Target, a GIY-YIG domain-containing protein from Caudoviricetes: MDSDSNAGVYVLRLEHGKWYVGYSADLAHRLDRHTRGGGAAGWTRTHKVLEVYAVVRGVGKDYEREATLSLMRQCGWENVRGAGWCCEYLAHPPKALRS

Starting nanobody, numbered sequentially along the chain: EVQLVESGGGLVQAGGSLRLSCVASGIGFKLRHAAWYRQPPGNERDWVATILFDLTRYADSVKGRFTVSRDNAKNTLYLQMNSLEPEDTATYYCWDRDNNIWGQGTLVTVSS

Folding the sequences together gives this model.
Amino acid sequence: MDSDSNAGVYVLRLEHGKWYVGYSADLAHRLDRHTRGGGAAGWTRTHKVLEVYAVVRGVGKDYEREATLSLMRQCGWENVRGAGWCCEYLAHPPKALRS
Amino acid sequence: EVQLVESGGGLVQAGGSLRLSCVASGIGFKLRHAAWYRQPPGNERDWVATILFDLTRYADSVKGRFTVSRDNAKNTLYLQMNSLEPEDTATYYCWDRDNNIWGQGTLVTVSS
């Protein structure tokens, strides 16, 4: 049962056509930090947050991974980070996208 | 100019099925983040189902009976409604997050 309304997955739309997908056990705090410009990750420092595009409560890291991969397929893997793909530079598409 | 047009509503007996369509028109339109809502007569508009990228979510009241899907080639969002109940009677609307637009709605009436 999804009884933890403070936890979930979020999607950020960033500058330069970039995206970030993250998970937090405290969505309110995490989103407040992002929207105040307090970027912890290098990706969201290089590409400033333009908006919180989506928030999905009561889901976990499996959902975060699948949302990240789905967005990579739609927008290009070079433009999306999240779910363990957090380095600013990725030399190759994630293996999970190969077909 | 971007528009959403729902269709597929009608009168159906309880236990029956309907498939609703929401056709998106406009240059460069993509249904990345879209949803179905419904408004029962005399009530507020309630969330039914969402598609976010390739991921789907459903309101508890419709889970297992309704399926949302998208055909990117046709720019069309679908809602397959099975095992319909009188409580599903409502005007059904599609919504697109990227353009923040709503369709005009299609009426579904489920008789017992």

All structures and effects on binding described here are computational predictions, not measurements.

## Variant 1: L52V/L55P

Both mutations fall in CDR2 of the starting binder. L52 rests on target strand residue A54, and L55 lies against target helix residues Y63, E66 and A67.

The variant is predicted to bind far more weakly, and no reliable pose emerges. Valine shortens the reach toward the strand, while proline removes a backbone NH and restricts the loop's shape. Either could be responsible, and the parent sequence stays.

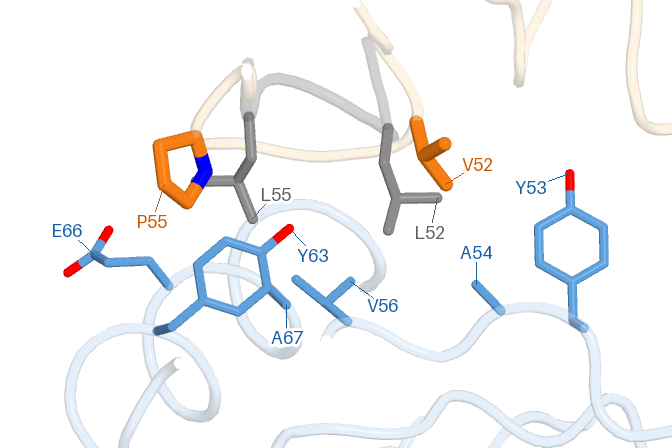
L52V and L55P overlaid on the parent's pose near target A54, Y63, E66 and A67, with old side chains gray, new ones orange and target residues blue. Only one of the repeated predictions is pictured each time, with dashes for its possible hydrogen bonds; some don't hold up in repeat predictions, and the text doesn't count them.

## Variant 2: D54Y/L55Q/R57K

In CDR2, D54 packs against and hydrogen bonds to target S70, L55 covers the target helix at Y63, E66 and A67, and R57 leans on target V56.

The predicted effect is strongly negative. The complex is too uncertain to read contacts from, but tyrosine may crowd the helix, and glutamine puts a polar amide where leucine offered a hydrophobic surface. None of these mutations is kept.

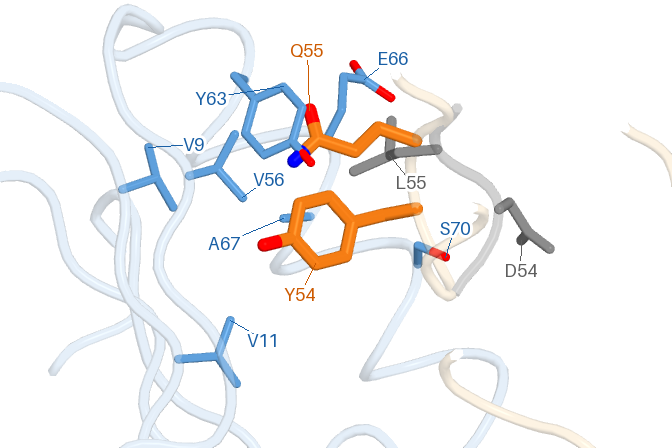
D54Y and L55Q superimposed on the parent's pose, with target Y63, E66, A67 and S70.

## Variant 3: L52F/F53I/D54T

This variant changes consecutive CDR2 residues. L52 touches target A54, F53 sits among target V11, Y53, S70, L71 and Q74, and D54 bonds to target S70.

Predicted binding is much weaker, with no dependable placement of the binder. The binder's F53 bridges the target's strands and helix, and isoleucine may fill that space poorly even with a ring added next door. The parent sequence is unchanged.

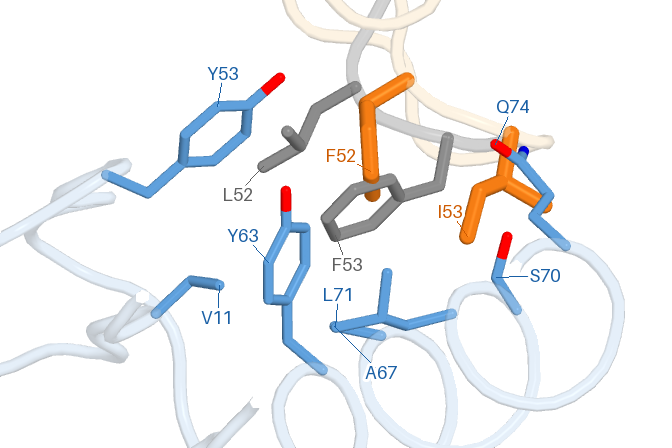
L52F and F53I laid over the parent's pose, with target V11, Y53, S70, L71 and Q74.

## Variant 4: H33F/L55V/R57K

H33 in CDR1 lies on target Y53 and A54. In CDR2, L55 contacts target Y63, E66 and A67, and R57 contacts target V56.

This variant is predicted to bind more tightly and becomes the parent sequence. F33 and V55 keep their predecessors' partners. K57 hydrogen bonds to the backbone of target R57 and rests on target V59, while binder D54 stops packing against target S70. Phenylalanine plausibly suits the largely nonpolar strand patch better than histidine, though the gain belongs to the set. R57K also appears in variant 2, so lysine is unlikely to explain that loss alone.

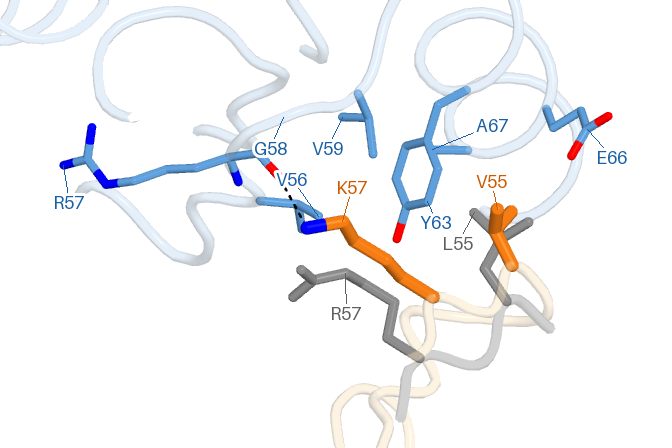
L55V and R57K beside target V56, R57, V59, Y63, E66 and A67.

## Variant 5: L31F/R32N/D54G

In CDR1, L31 has no persistent target contact and R32 lies against target W19. D54 in CDR2 hydrogen bonds to target S70.

The predicted effect is positive, and all three mutations carry forward. N32 forms a hydrogen bond to target Q74, F31 still has no regular partner, and G54 only grazes target S70. Binder F53 gains a backbone hydrogen bond with target S70 and contact with W19, giving up its packing on V11 and S70. Binder L52 now reaches target V11. Glycine may let the loop resettle against the helix, and the amide of N32 pairs naturally with a glutamine.

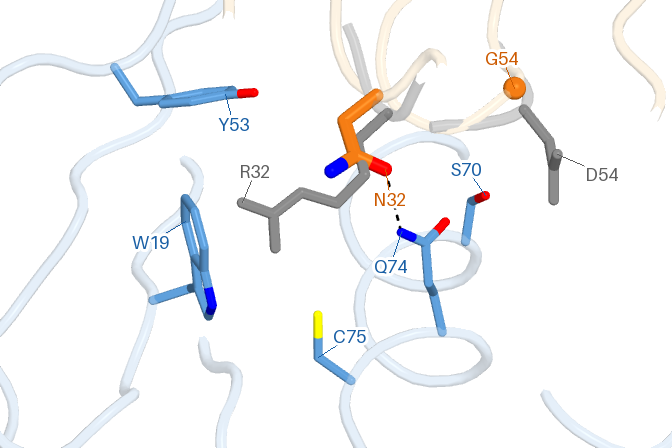
R32N and D54G with target W19, S70 and Q74.

## Variant 6: F53H/V55F

The parent's F53 contacts target W19, Y53, L71 and Q74 and has the backbone bond with S70. V55 sits on target Y63, E66 and A67, now also with a backbone hydrogen bond to Y63.

Binding is predicted to weaken sharply, and the model finds no trustworthy arrangement. Histidine brings polarity into a mostly hydrophobic site, and phenylalanine may be too bulky where leucine and valine both fit. The variant is set aside.

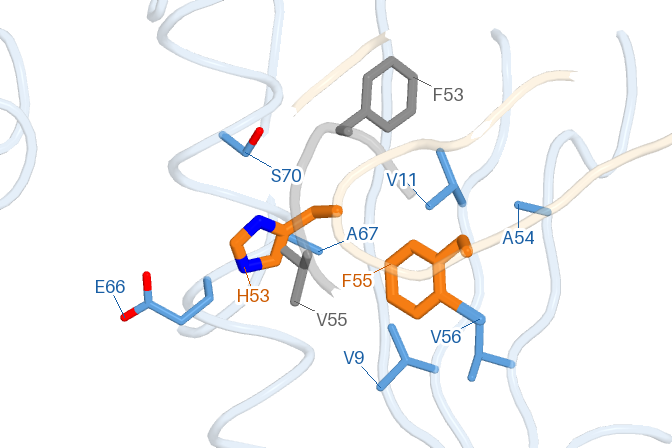
F53H and V55F near target V11, E66, A67 and S70.

## Variant 7: T56R/A59L/D98E

In CDR2, T56 brushes target Y63 and A59 brushes target D2. D98 in CDR3 packs against and hydrogen bonds to target Y53.

The variant is predicted to bind more weakly, so the parent sequence stands. R56 remains marginal and L59 finds no lasting contact. E98 keeps the hydrogen bond and adds a salt bridge to target R13, but no longer packs on the tyrosine. The shorter aspartate may fit there better; in any case, a new salt bridge does not ensure a predicted gain.

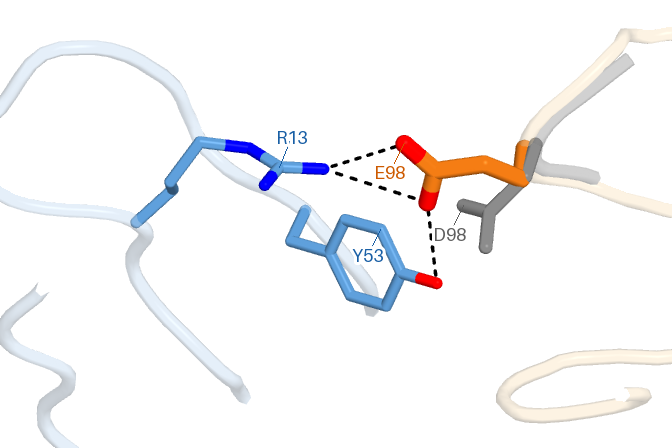
D98E with target R13 and Y53.

## Variant 8: Y58A/N99A

Y58 in CDR2 has only a glancing contact with target D2, and N99 in CDR3 has no consistent target partner.

The predicted effect is positive, making this the new parent sequence. Neither alanine engages the target steadily. Binder L52 shifts from target A54 to V56, and binder K57 trades packing on target G58 for a hydrogen bond to its backbone. The benefit may be indirect, through how the loops sit, but the contacts do not clearly explain it.

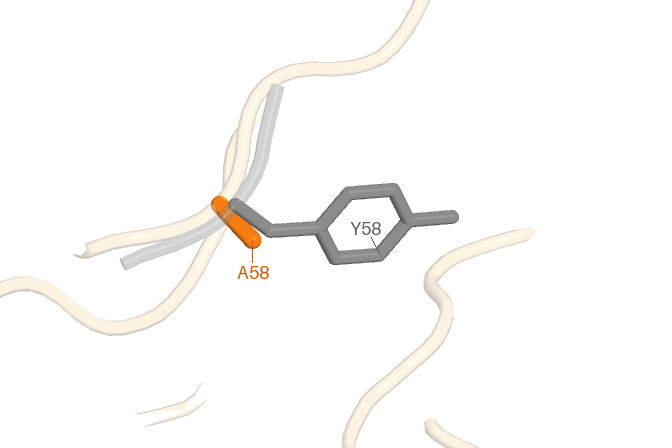
Y58A, with no target residue close enough to be drawn.

## Variant 9: V55M/R97L

V55 in CDR2 holds the target helix at Y63, E66 and A67. R97 in CDR3 forms a salt bridge with target E51, hydrogen bonds to the backbone of target Y53 and packs against that residue.

Much weaker binding is predicted, without a credible pose. Leucine can supply neither of the arginine side chain's polar interactions, a likely cost, and methionine may be too long for the helix site. Both mutations are dropped.

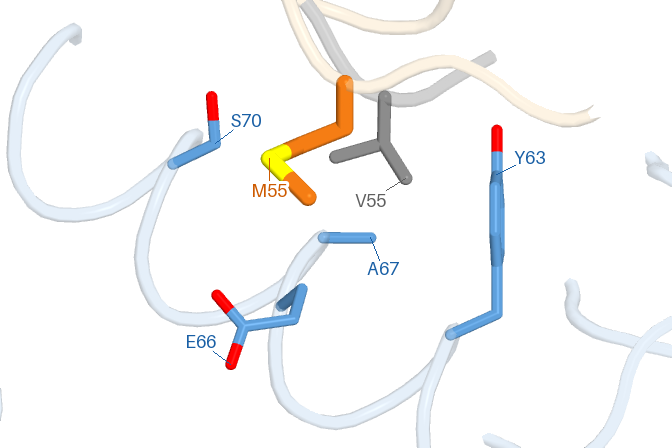
V55M against target Y63, E66, A67 and S70.

## Variant 10: L52Y/R97Y/D98W

L52 in CDR2 nestles against target V11 and V56. In CDR3, R97 pairs with target E51, and both R97 and D98 grip target Y53.

The predicted effect is large and negative, and the binder's position becomes uncertain. The aromatic replacements remove the CDR3 charges and add bulk, probably more than this strand surface accommodates. The parent sequence is retained.

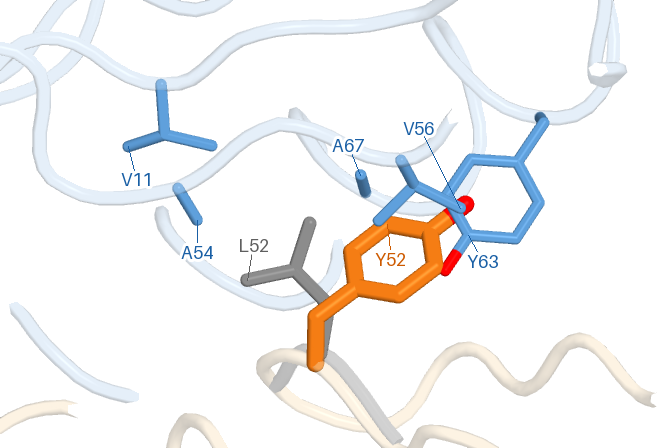
L52Y placed on the parent's pose, with target V11, A54 and V56.

## Variant 11: N32S/T50R/L52M

N32 in CDR1 hydrogen bonds to target Q74. In CDR2, T50 skims target V56, while L52 contacts target V11 and V56.

This combination is predicted to bind far more weakly and is not kept. With no reliable complex, the causes remain guesses: serine may fall short of target Q74, arginine brings a long charged chain near a valine, and methionine lacks leucine's branched shape.

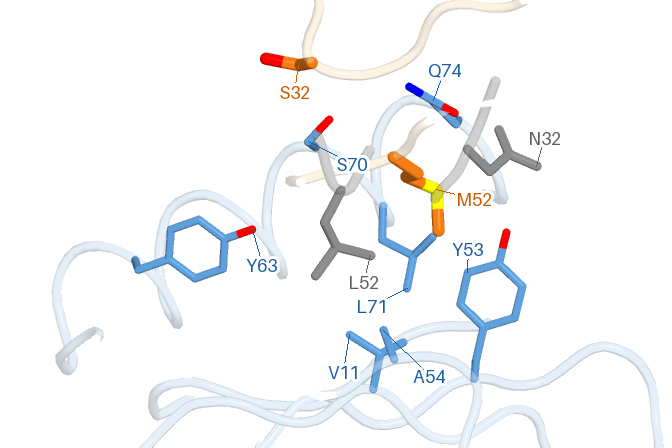
N32S and L52M with target V11, Y53, A54 and Q74.

## Variant 12: F33Y/L52F/F53P

F33 in CDR1 covers target Y53 and A54. In CDR2, L52 meets target V11 and V56, and F53 contacts target Y53, L71 and Q74, with its backbone bond to S70.

Predicted binding drops steeply, leaving no convincing pose and the parent sequence in place. Proline removes the ring that spans strand and helix and may distort the loop. The accompanying changes mean this says little about tyrosine at binder position 33.

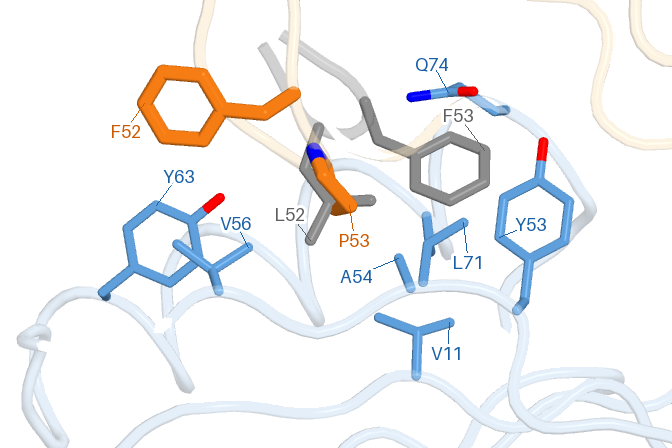
L52F and F53P among target V11, Y53, V56, L71 and Q74.

## Variant 13: T50V/G54Q/D98N

In CDR2, T50 and G54 lightly touch target V56 and S70, respectively. D98 in CDR3 bonds to and packs against target Y53.

The predicted effect is negative, and nothing carries forward. V50 stays peripheral, and N98 keeps the hydrogen bond but loses the packing. Q54 takes over the backbone bond with target S70 from binder F53, which also loses target Y53 and Q74. New contacts from binder N32, F33 and L52, to target Y53, V56 and Y63 respectively, apparently do not compensate. A side chain at position 54 may displace the neighboring ring, consistent with the earlier gain alongside glycine.

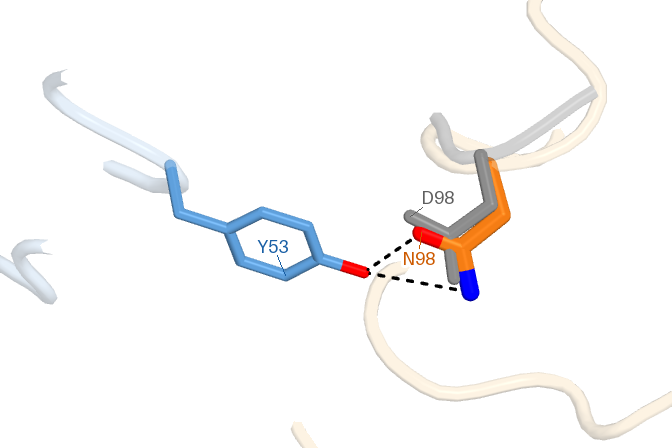
D98N next to target Y53.

## Variant 14: L52R/D98P

L52 in CDR2 sits against target V11 and V56, and D98 in CDR3 engages target Y53.

The variant is predicted to bind much more weakly, with no well-defined pose. Arginine would put a charge between hydrophobic valines, and proline both removes the carboxylate and constrains CDR3. The parent sequence holds.

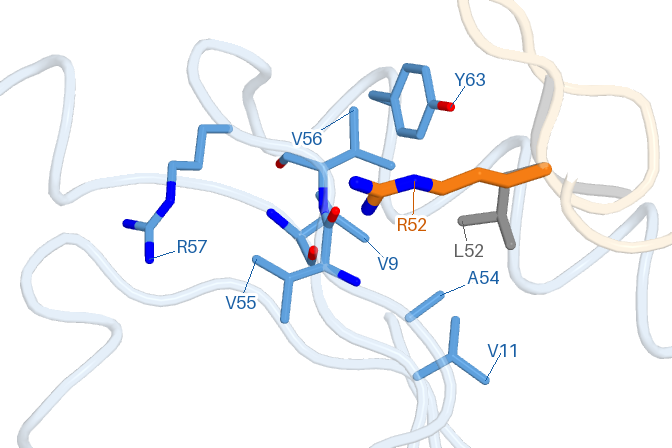
L52R overlaid on the parent's pose near target V11, A54 and V56.

## Variant 15: G28T/K30S

Both positions are in CDR1, where G28 makes no sustained target contact and K30 just reaches target Q74.

Predicted binding is essentially unchanged, and the parent sequence is kept. Neither T28 nor S30 contacts the target consistently, which suggests that these positions lie outside the working interface.

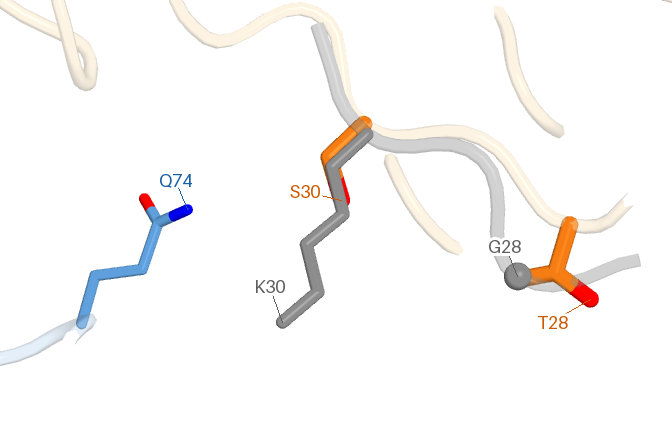
G28T and K30S with target Q74.

## Variant 16: F33H/A99N

These mutations restore two starting residues. F33 in CDR1 rests on target Y53 and A54, and A99 in CDR3 has no stable target contact.

Weaker binding is predicted, so neither is adopted. H33 touches the same target residues, and N99 has no steady partner. Binder L52 slides off target V11 and V56 onto Y53 and A54. This agrees with variants 4 and 8 and suggests that F33, A99 or both help seat CDR2.

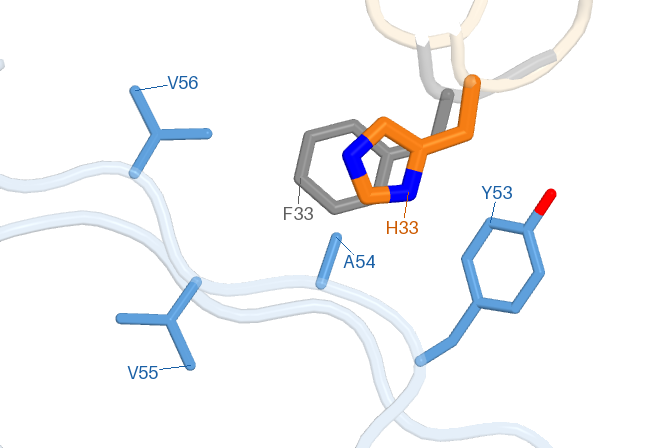
F33H with target Y53, A54, V55 and V56.

## What this target wants

The best design is variant 8, which carries L31F/R32N/H33F/D54G/L55V/R57K/Y58A/N99A. It has a confidently modelled interface and is predicted to bind far more tightly than the starting nanobody.

Its sequence: EVQLVESGGGLVQAGGSLRLSCVASGIGFKFNFAAWYRQPPGNERDWVATILFGVTKAADSVKGRFTVSRDNAKNTLYLQMNSLEPEDTATYYCWDRDANIWGQGTLVTVSS

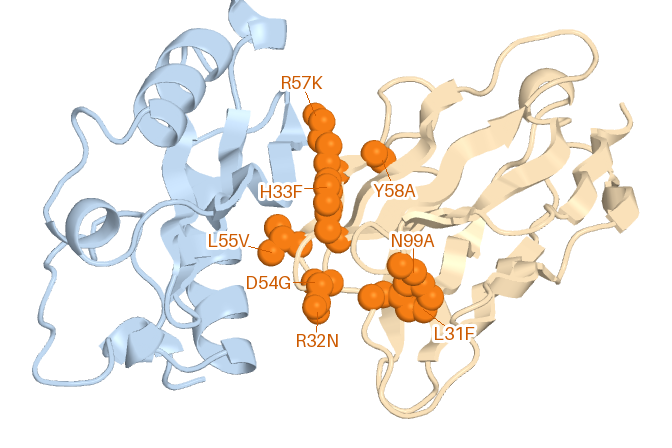
The final complex, with the target pale blue, the binder pale orange and side chains that differ from the start as orange spheres.

The predictions favor a closely fitted hydrophobic center. Binder F33 covers target Y53 and A54, L52 meets target V11 and V56, and the F53 ring reaches from target Y53 to L71 and Q74. A compact aliphatic residue such as V55 suits the target helix at Y63, E66 and A67, and glycine at binder position 54 appears to leave the loop room to settle near target S70.

Around that center, the predictions favor specific polar partners. Binder R97 supplies a positive charge for target E51 and joins the short, acidic D98 on target Y53. Binder N32 and framework R70 hydrogen bond to target Q74, and binder K57 bonds to the backbone of target G58. Alanines at binder positions 58 and 99 are favored as a pair, while positions 28 and 30 appear tolerant.

The predictions argue against replacing binder L52, F53, R97 or D98, against bulk at position 54, against long, aromatic or polar side chains at 55, and against proline in the contacting loops. Every variant changes several residues, so these preferences are inferred from combinations.